# Substitutions at the interface of a nanobody designed against a Chloroflexota hydroxylase

The target is a hydroxylase from Chloroflexota, and the sequence used here may represent a single domain of the protein.

Target sequence: MTNERSLDEKLLEEGADWIAEMVSEELGGFIPSELCDLVMQAELKIRTETGDLLMDHDSMAERIMEIFIADPEVPTQDGAVSAFIVREILHWEDEFRSMAGHPRRVRG

The site is largely helical and mixes acidic side chains with aromatic residues, methionines and a few basic groups. The binder is a nanobody (VHH), numbered sequentially along its chain rather than by an antibody scheme.

Starting design: QLQLVESGGGLVQAGGSLRLSCTASGSNYNMGWFRQGPGKEREFVAYIRSKTGKTYYADSVKGRFTISRDNAKNTLYLQMNSLKSEDTAVYYCAAILGYVNGGRVWGKGTRVTVSS

All structures and outcomes described here come from computational prediction, and none has been verified experimentally. Substitutions are always in the binder, and each mutant is compared with its parent, the best design up to that point.

## 1. p.Tyr99Leu

The substitution p.Tyr99Leu, in the third complementarity-determining region (CDR3), is predicted to be tolerated, with no clear gain or loss. The tyrosine lies against target His57, Arg87 and His91, and hydrogen bonds to His57. Leucine gives up His57 but retains the other packing and a backbone hydrogen bond to target Glu88. This suggests that hydrophobic bulk matters more here than the hydroxyl. The parent is retained.

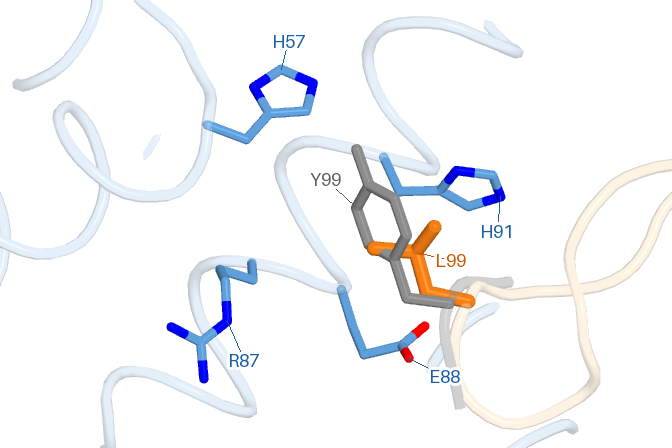
The p.Tyr99Leu substitution, with the old side chain in gray, the new one in orange, and target His57, Arg87, Glu88 and His91 in blue. Throughout, dashed lines are the polar contacts of just the one model drawn; the text follows the consensus of the predictions, so the two can differ.

## 2. p.Gly98Ala

In the same loop, p.Gly98Ala is predicted to be severely damaging and is discarded. The glycine backbone hydrogen bonds to target Glu26, whereas the mutant cannot be placed reliably on the target. Since only a methyl group is added, the loop probably has very little room here or needs a backbone conformation that favors glycine.

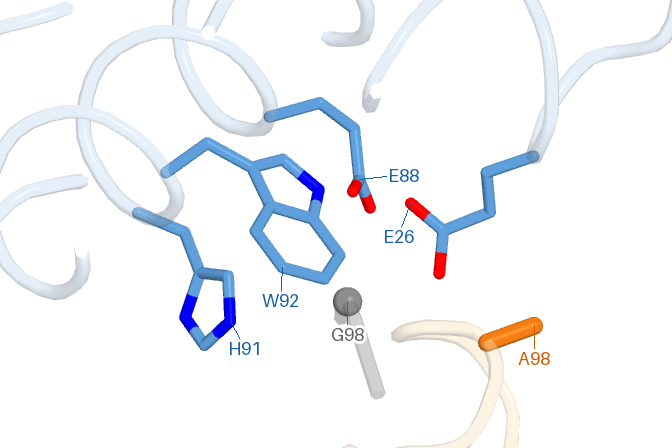
The p.Gly98Ala mutant laid onto the parent's pose, with target Glu26, Glu88, His91 and Trp92.

## 3. p.Arg49Tyr

The CDR2 mutant p.Arg49Tyr is predicted to bind more weakly. Arginine forms salt bridges with target Glu21 and Glu25 and rests against Met22. The mutant's binding mode is uncertain, but a neutral, rigid ring plausibly suits this acidic patch less well than a flexible cation. Arginine stays.

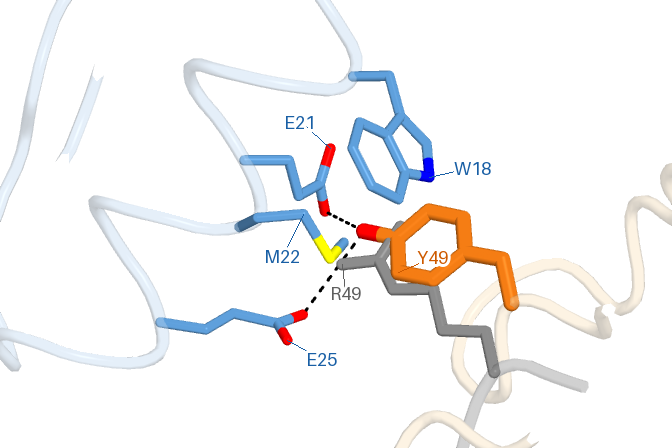
The p.Arg49Tyr substitution beside target Trp18, Glu21, Met22 and Glu25.

## 4. p.Asn30Ser and p.Leu97Phe

Combining p.Asn30Ser in CDR1 with p.Leu97Phe in CDR3 is predicted to be damaging, and neither is kept. In the parent, the asparagine only grazes target Met22, and the leucine backbone hydrogen bonds to target His91. No dependable complex emerges for the mutant, and this pair alone cannot show which change is responsible.

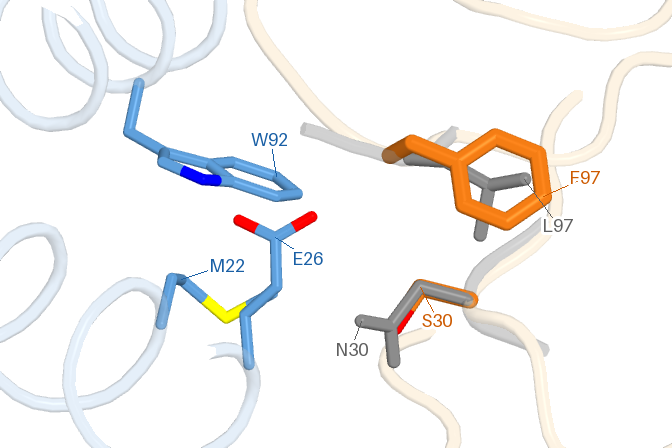
The p.Asn30Ser and p.Leu97Phe substitutions superimposed on the parent's pose, with target Met22, Glu26 and Trp92.

## 5. p.Tyr56Lys and p.Tyr99Asn

With p.Tyr56Lys, at the edge of CDR2, and p.Tyr99Asn, the nanobody is predicted to bind more weakly. Binder Tyr56 covers target Trp18 and Met99, while binder Tyr99 meets target His57, Arg87 and His91. Exchanging both rings for polar side chains probably sacrifices packing, although the mutant's contacts are unresolved and the two effects cannot be separated. The parent stands.

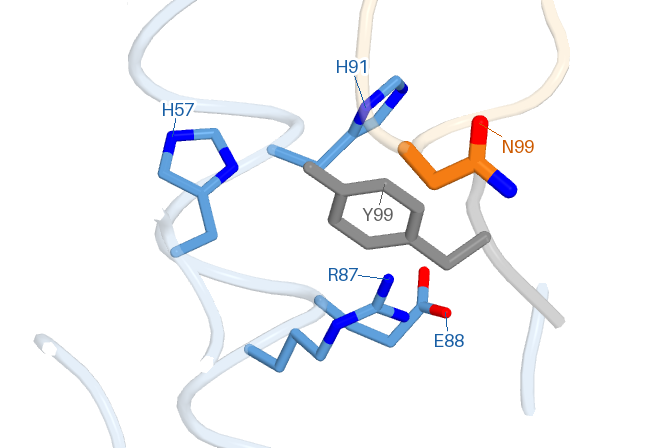
The p.Tyr99Asn substitution laid onto the parent's pose, with target His57, Arg87, Glu88 and His91.

## 6. p.Tyr99Asp

The mutant p.Tyr99Asp is predicted to bind far more weakly and is set aside. It yields no trustworthy model of the complex. Aspartate lacks the nonpolar surface shared by tyrosine and the tolerated leucine, and it would bring a negative charge near target Glu88. Both features may contribute to the loss.

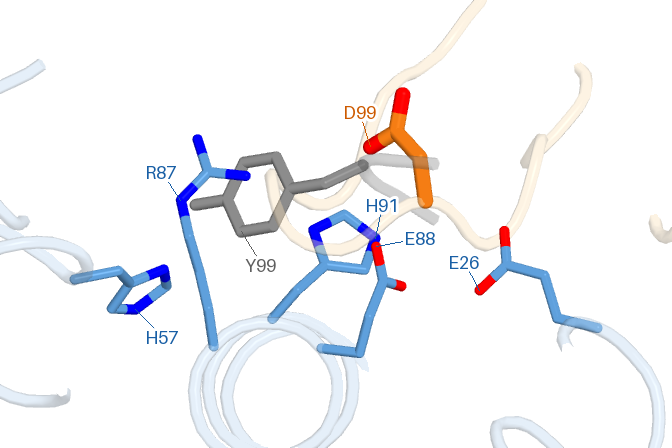
The p.Tyr99Asp mutant overlaid on the parent's pose, with target Glu26, His57, Arg87, Glu88 and His91.

## 7. p.Leu97Trp

Introducing p.Leu97Trp is predicted to be damaging, so leucine remains. The parent's hydrogen bond to target His91 comes from the backbone, which tryptophan could in principle also supply. With the mutant's placement in doubt, the contacts do not explain the result, though a broad indole ring might disturb the loop.

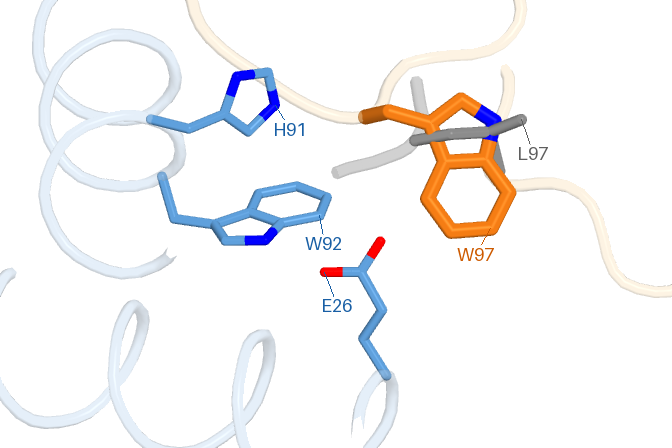
The p.Leu97Trp mutant in the parent's pose, with target Glu26, His91 and Trp92.

## 8. p.Tyr99Ser and p.Arg104Tyr

The CDR3 double mutant carrying p.Tyr99Ser and p.Arg104Tyr is predicted to bind more weakly and is not carried forward. Serine is probably too small to reproduce the tyrosine's packing against target His57, Arg87 and His91. The second change removes the charge behind a salt bridge to target Glu95. Either could account for the outcome, and the mutant's own contacts cannot be assigned.

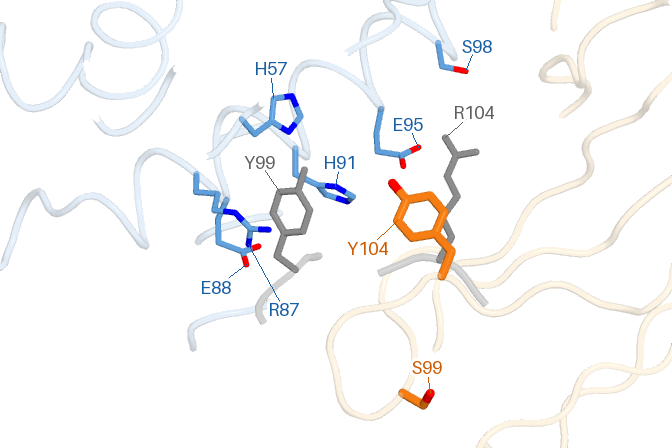
The p.Tyr99Ser and p.Arg104Tyr substitutions laid onto the parent's pose, with target His57, Arg87, His91 and Glu95.

## 9. p.Asn30Trp

In CDR1, p.Asn30Trp is predicted to be damaging. Asparagine makes only glancing contact with target Met22, and the much larger tryptophan gives no well-defined complex. A lightly engaged position does not necessarily have space around it, and crowding is one possible explanation. The parent is unchanged.

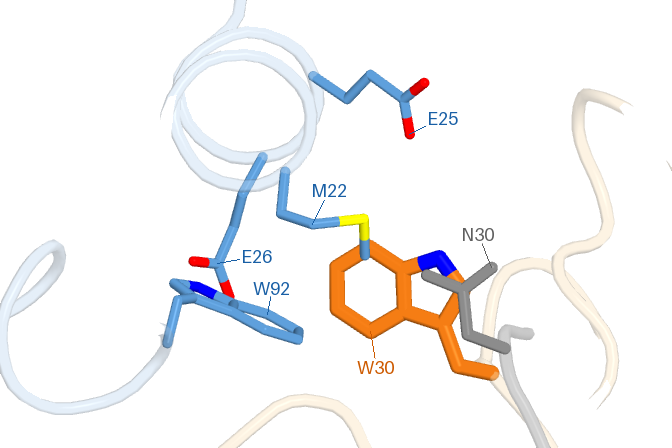
The p.Asn30Trp mutant superimposed on the parent's pose, with target Met22, Glu25, Glu26 and Trp92.

## 10. p.Gly98Trp

A nanobody bearing p.Gly98Trp is predicted to bind far more weakly and is rejected. Glycine brings the backbone within hydrogen bonding distance of target Glu26, and no credible arrangement is found with tryptophan. Alanine and tryptophan both carry a large penalty, which suggests that even a minimal side chain is too much here.

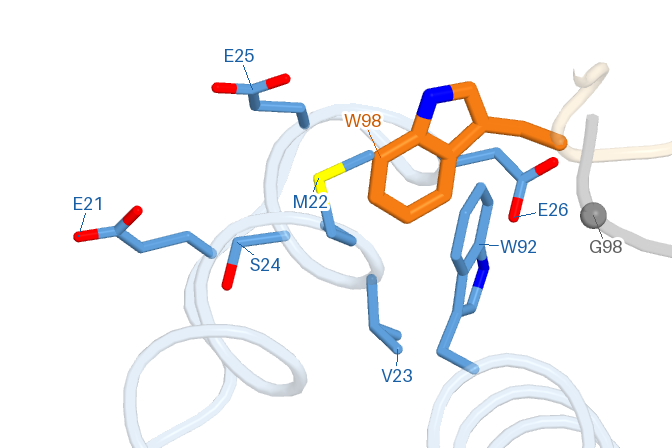
The p.Gly98Trp mutant laid onto the parent's pose, with target Glu21 through Glu26 and Trp92.

## 11. p.Leu97Phe

On its own, p.Leu97Phe is predicted to be damaging and is dropped. The model is too uncertain to show whether the backbone bond to target His91 survives. This substitution could be enough to explain mutant 4, leaving the effect of p.Asn30Ser unknown. Together with the tryptophan result, it suggests that aromatic rings fit poorly at binder position 97.

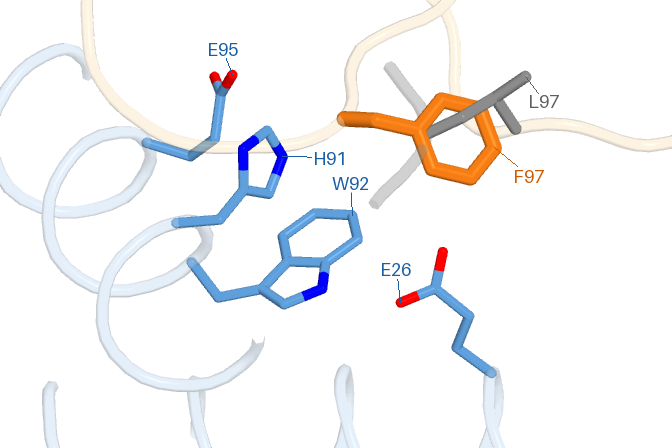
The p.Leu97Phe mutant overlaid on the parent's pose, with target Glu26, His91, Trp92 and Glu95.

## 12. p.Arg49Ala

The mutant p.Arg49Ala is predicted to bind more weakly, leaving the parent in place. Alanine cannot form the arginine's salt bridges with target Glu21 and Glu25, and its complex is poorly defined. Since both a small residue and the large tyrosine are unfavorable, lost polar interactions are a likelier cause than size alone.

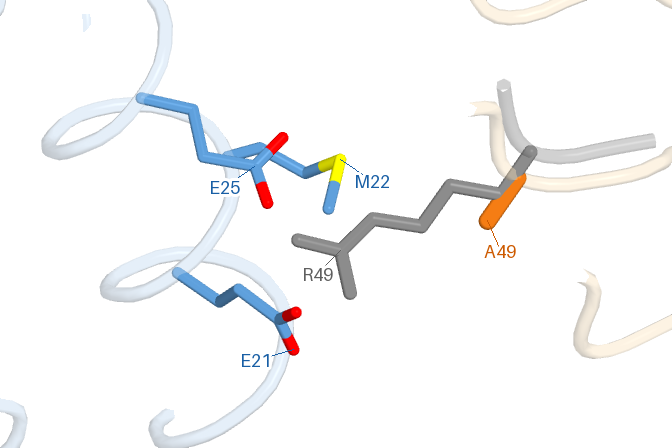
The p.Arg49Ala substitution beside target Glu21, Met22 and Glu25.

## 13. p.Arg49Tyr and p.Tyr56Trp

Together, p.Arg49Tyr and p.Tyr56Trp are predicted to be damaging, and the pair is discarded. The first removes the salt bridges to target Glu21 and Glu25, and the second enlarges the ring facing target Trp18 and Met99. The new contacts are uncertain. Because p.Arg49Tyr is unfavorable alone, this result says little about the tryptophan.

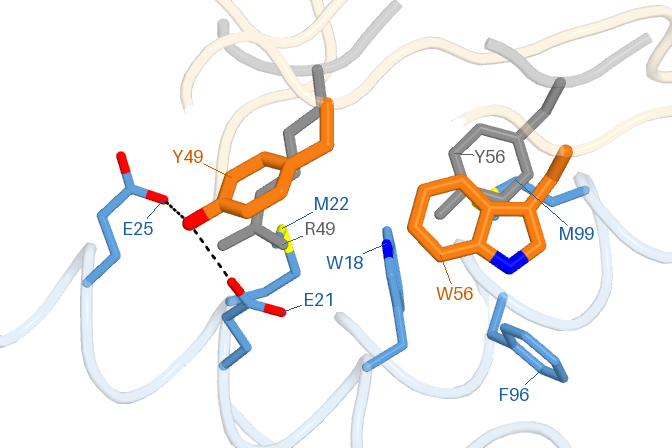
The p.Arg49Tyr and p.Tyr56Trp substitutions with target Trp18, Glu21, Met22, Glu25, Phe96 and Met99.

## 14. p.Ile96Met

Near the start of CDR3, p.Ile96Met is predicted to be strongly advantageous, and this mutant becomes the parent. Isoleucine and methionine both lie against target Trp92 and Glu95, so a change of partners does not explain the gain. Methionine is unbranched and more flexible, and it may settle more closely against the target's indole ring or ease strain in the loop.

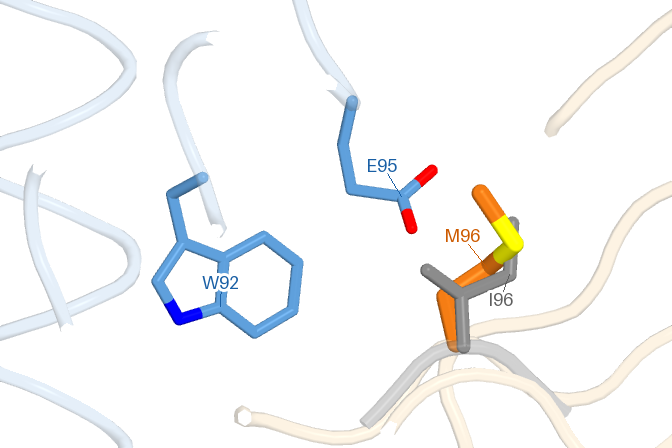
The p.Ile96Met substitution beside target Trp92 and Glu95.

## 15. p.Lys51His and p.Gly98Lys

With p.Lys51His in CDR2 and p.Gly98Lys in CDR3, the nanobody is predicted to bind far more weakly, and neither is retained. In the parent, binder Lys51 leans on target Glu25, while the glycine lightly brushes target Glu26, Glu88, His91 and Trp92. The mutant has no reliable binding mode. Earlier results make the loss of glycine the likelier cause, although the histidine's contribution is not isolated.

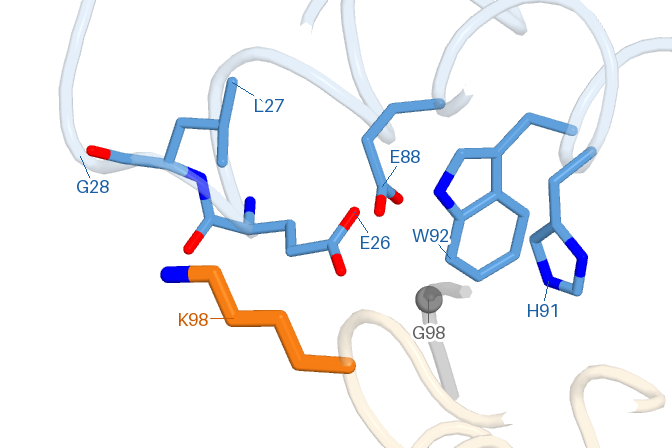
The p.Gly98Lys substitution laid onto the parent's pose, with target Glu26, Leu27, Gly28, Glu88, His91 and Trp92.

## 16. p.Arg49His and p.Tyr56Trp

The mutant combining p.Arg49His and p.Tyr56Trp is predicted to bind more tightly, and both substitutions pass into the new parent. Histidine gives up the arginine's salt bridges and its contact with target Met22, instead resting against target Glu25 and hydrogen bonding to it.

At binder position 56, the outgoing tyrosine hydrogen bonds to target Trp18 and lies against Trp18 and Met99. Tryptophan contacts target Glu14, Phe96 and Met99 and hydrogen bonds to the Met99 backbone. Its larger ring may suit this mostly nonpolar patch while histidine preserves a polar link to the acidic one, but neither substitution can be credited alone. The contrast with mutant 13 hints that histidine is preferable to tyrosine at position 49, although the parents differ.

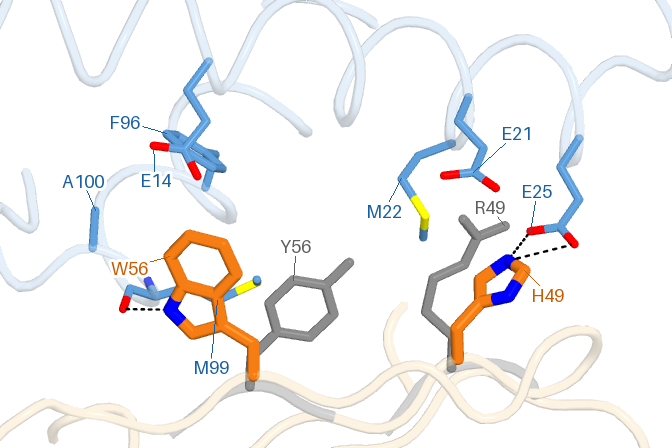
The p.Arg49His and p.Tyr56Trp substitutions with target Glu14, Glu21, Met22, Glu25, Phe96 and Met99.

## 17. p.Leu97Arg

The substitution p.Leu97Arg is predicted to be advantageous and is carried forward. The backbone hydrogen bond to target His91 persists, and no new contact accounts for the improvement. A positive charge may complement the generally acidic surface, and a flexible chain may find room where phenylalanine and tryptophan, tested in an earlier parent, do not.

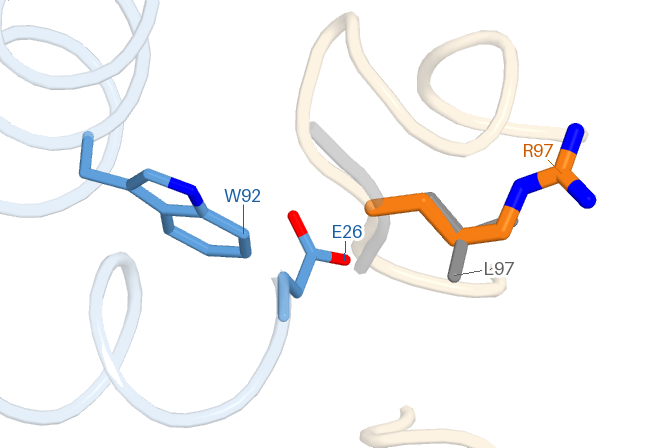
The p.Leu97Arg substitution beside target Glu26 and Trp92.

## 18. p.His49Ser and p.Val100Leu

Pairing p.His49Ser in CDR2 with p.Val100Leu in CDR3 is predicted to be severely damaging, so the parent is kept. Serine scarcely reaches target Glu25 and loses the histidine's hydrogen bond. Leucine retains the valine's contacts with target Glu26, Leu27 and Phe84 and its backbone bond to Glu88, but no longer packs against Glu88. Elsewhere, binder Tyr47 gains contact with target Met22, and binder Phe44 loses target Ser98. These changes suggest a shift across the interface, to which either substitution could contribute.

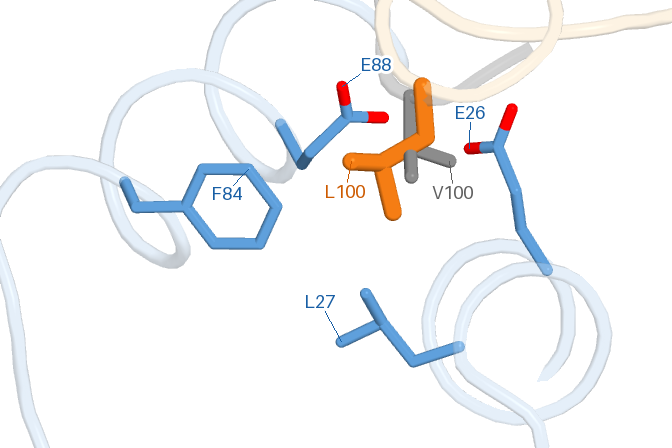
The p.Val100Leu substitution beside target Glu26, Leu27, Phe84 and Glu88.

## 19. p.Tyr99Asn

The single mutant p.Tyr99Asn is predicted to bind far more weakly and is not adopted. The parent's tyrosine hydrogen bonds to target His57 and also nestles against Arg87, Glu88 and His91, while the mutant cannot be positioned with confidence. Neutral asparagine is very unfavorable, as aspartate is, so charge repulsion is unlikely to be the whole explanation. A need for nonpolar bulk fits all the substitutions at this position, including the tolerated leucine.

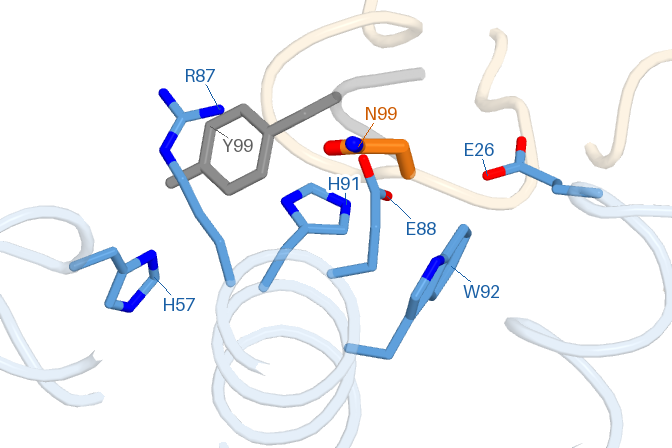
The p.Tyr99Asn mutant overlaid on the parent's pose, with target His57, Arg87, Glu88 and His91.

## The resulting design

The best design overall is mutant 17, which carries p.Arg49His, p.Tyr56Trp, p.Ile96Met and p.Leu97Arg. It is predicted to bind far more tightly than the starting nanobody, and its interface is modelled with confidence.

Final sequence: QLQLVESGGGLVQAGGSLRLSCTASGSNYNMGWFRQGPGKEREFVAYIHSKTGKTWYADSVKGRFTISRDNAKNTLYLQMNSLKSEDTAVYYCAAMRGYVNGGRVWGKGTRVTVSS

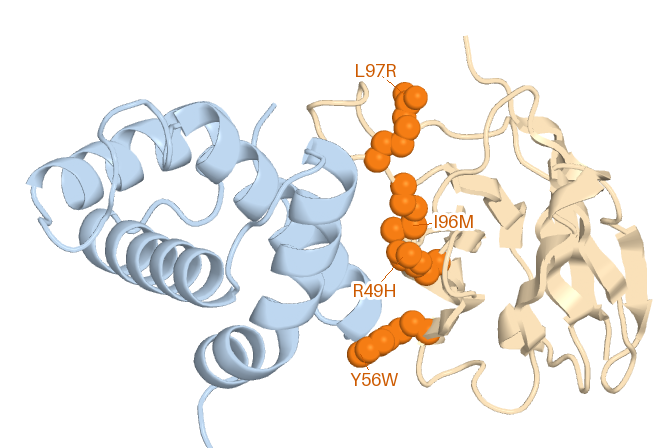
The whole final complex, with the target in pale blue, the binder in pale orange and the side chains that differ from the start as orange spheres.

## What the predictions favor against this target

CDR3 carries much of the modelled interface. The predictions favor methionine over isoleucine at binder position 96, against target Trp92, followed by a flexible cation at 97 and glycine at 98. Position 99 calls for a sizeable side chain with nonpolar surface, tyrosine or leucine, against target Arg87 and His91. Binder Val100 contacts target Leu27 and Phe84, and the backbone of residues 97 to 100 hydrogen bonds to target His91, Glu26 and Glu88. Binder Asn101 and Arg104 add polar links to target Glu26 and Glu95, respectively, although positions 100, 101 and 104 are not tested individually.

Around CDR2, the favored combination is histidine at 49, hydrogen bonding to target Glu25, and tryptophan at 56, against target Phe96 and Met99. In CDR1, Asn30 meets target Met22 and Glu25 in the final model. Binder Phe44 and Tyr47 also cover target Met99, and binder Glu41 forms a salt bridge with target Arg105, but these three positions are never varied.

The predictions argue most strongly against replacing binder Gly98, placing aspartate or asparagine at 99, or combining serine at 49 with leucine at 100. They also disfavor aromatic rings at 97, tryptophan at 30, and alanine or tyrosine at 49.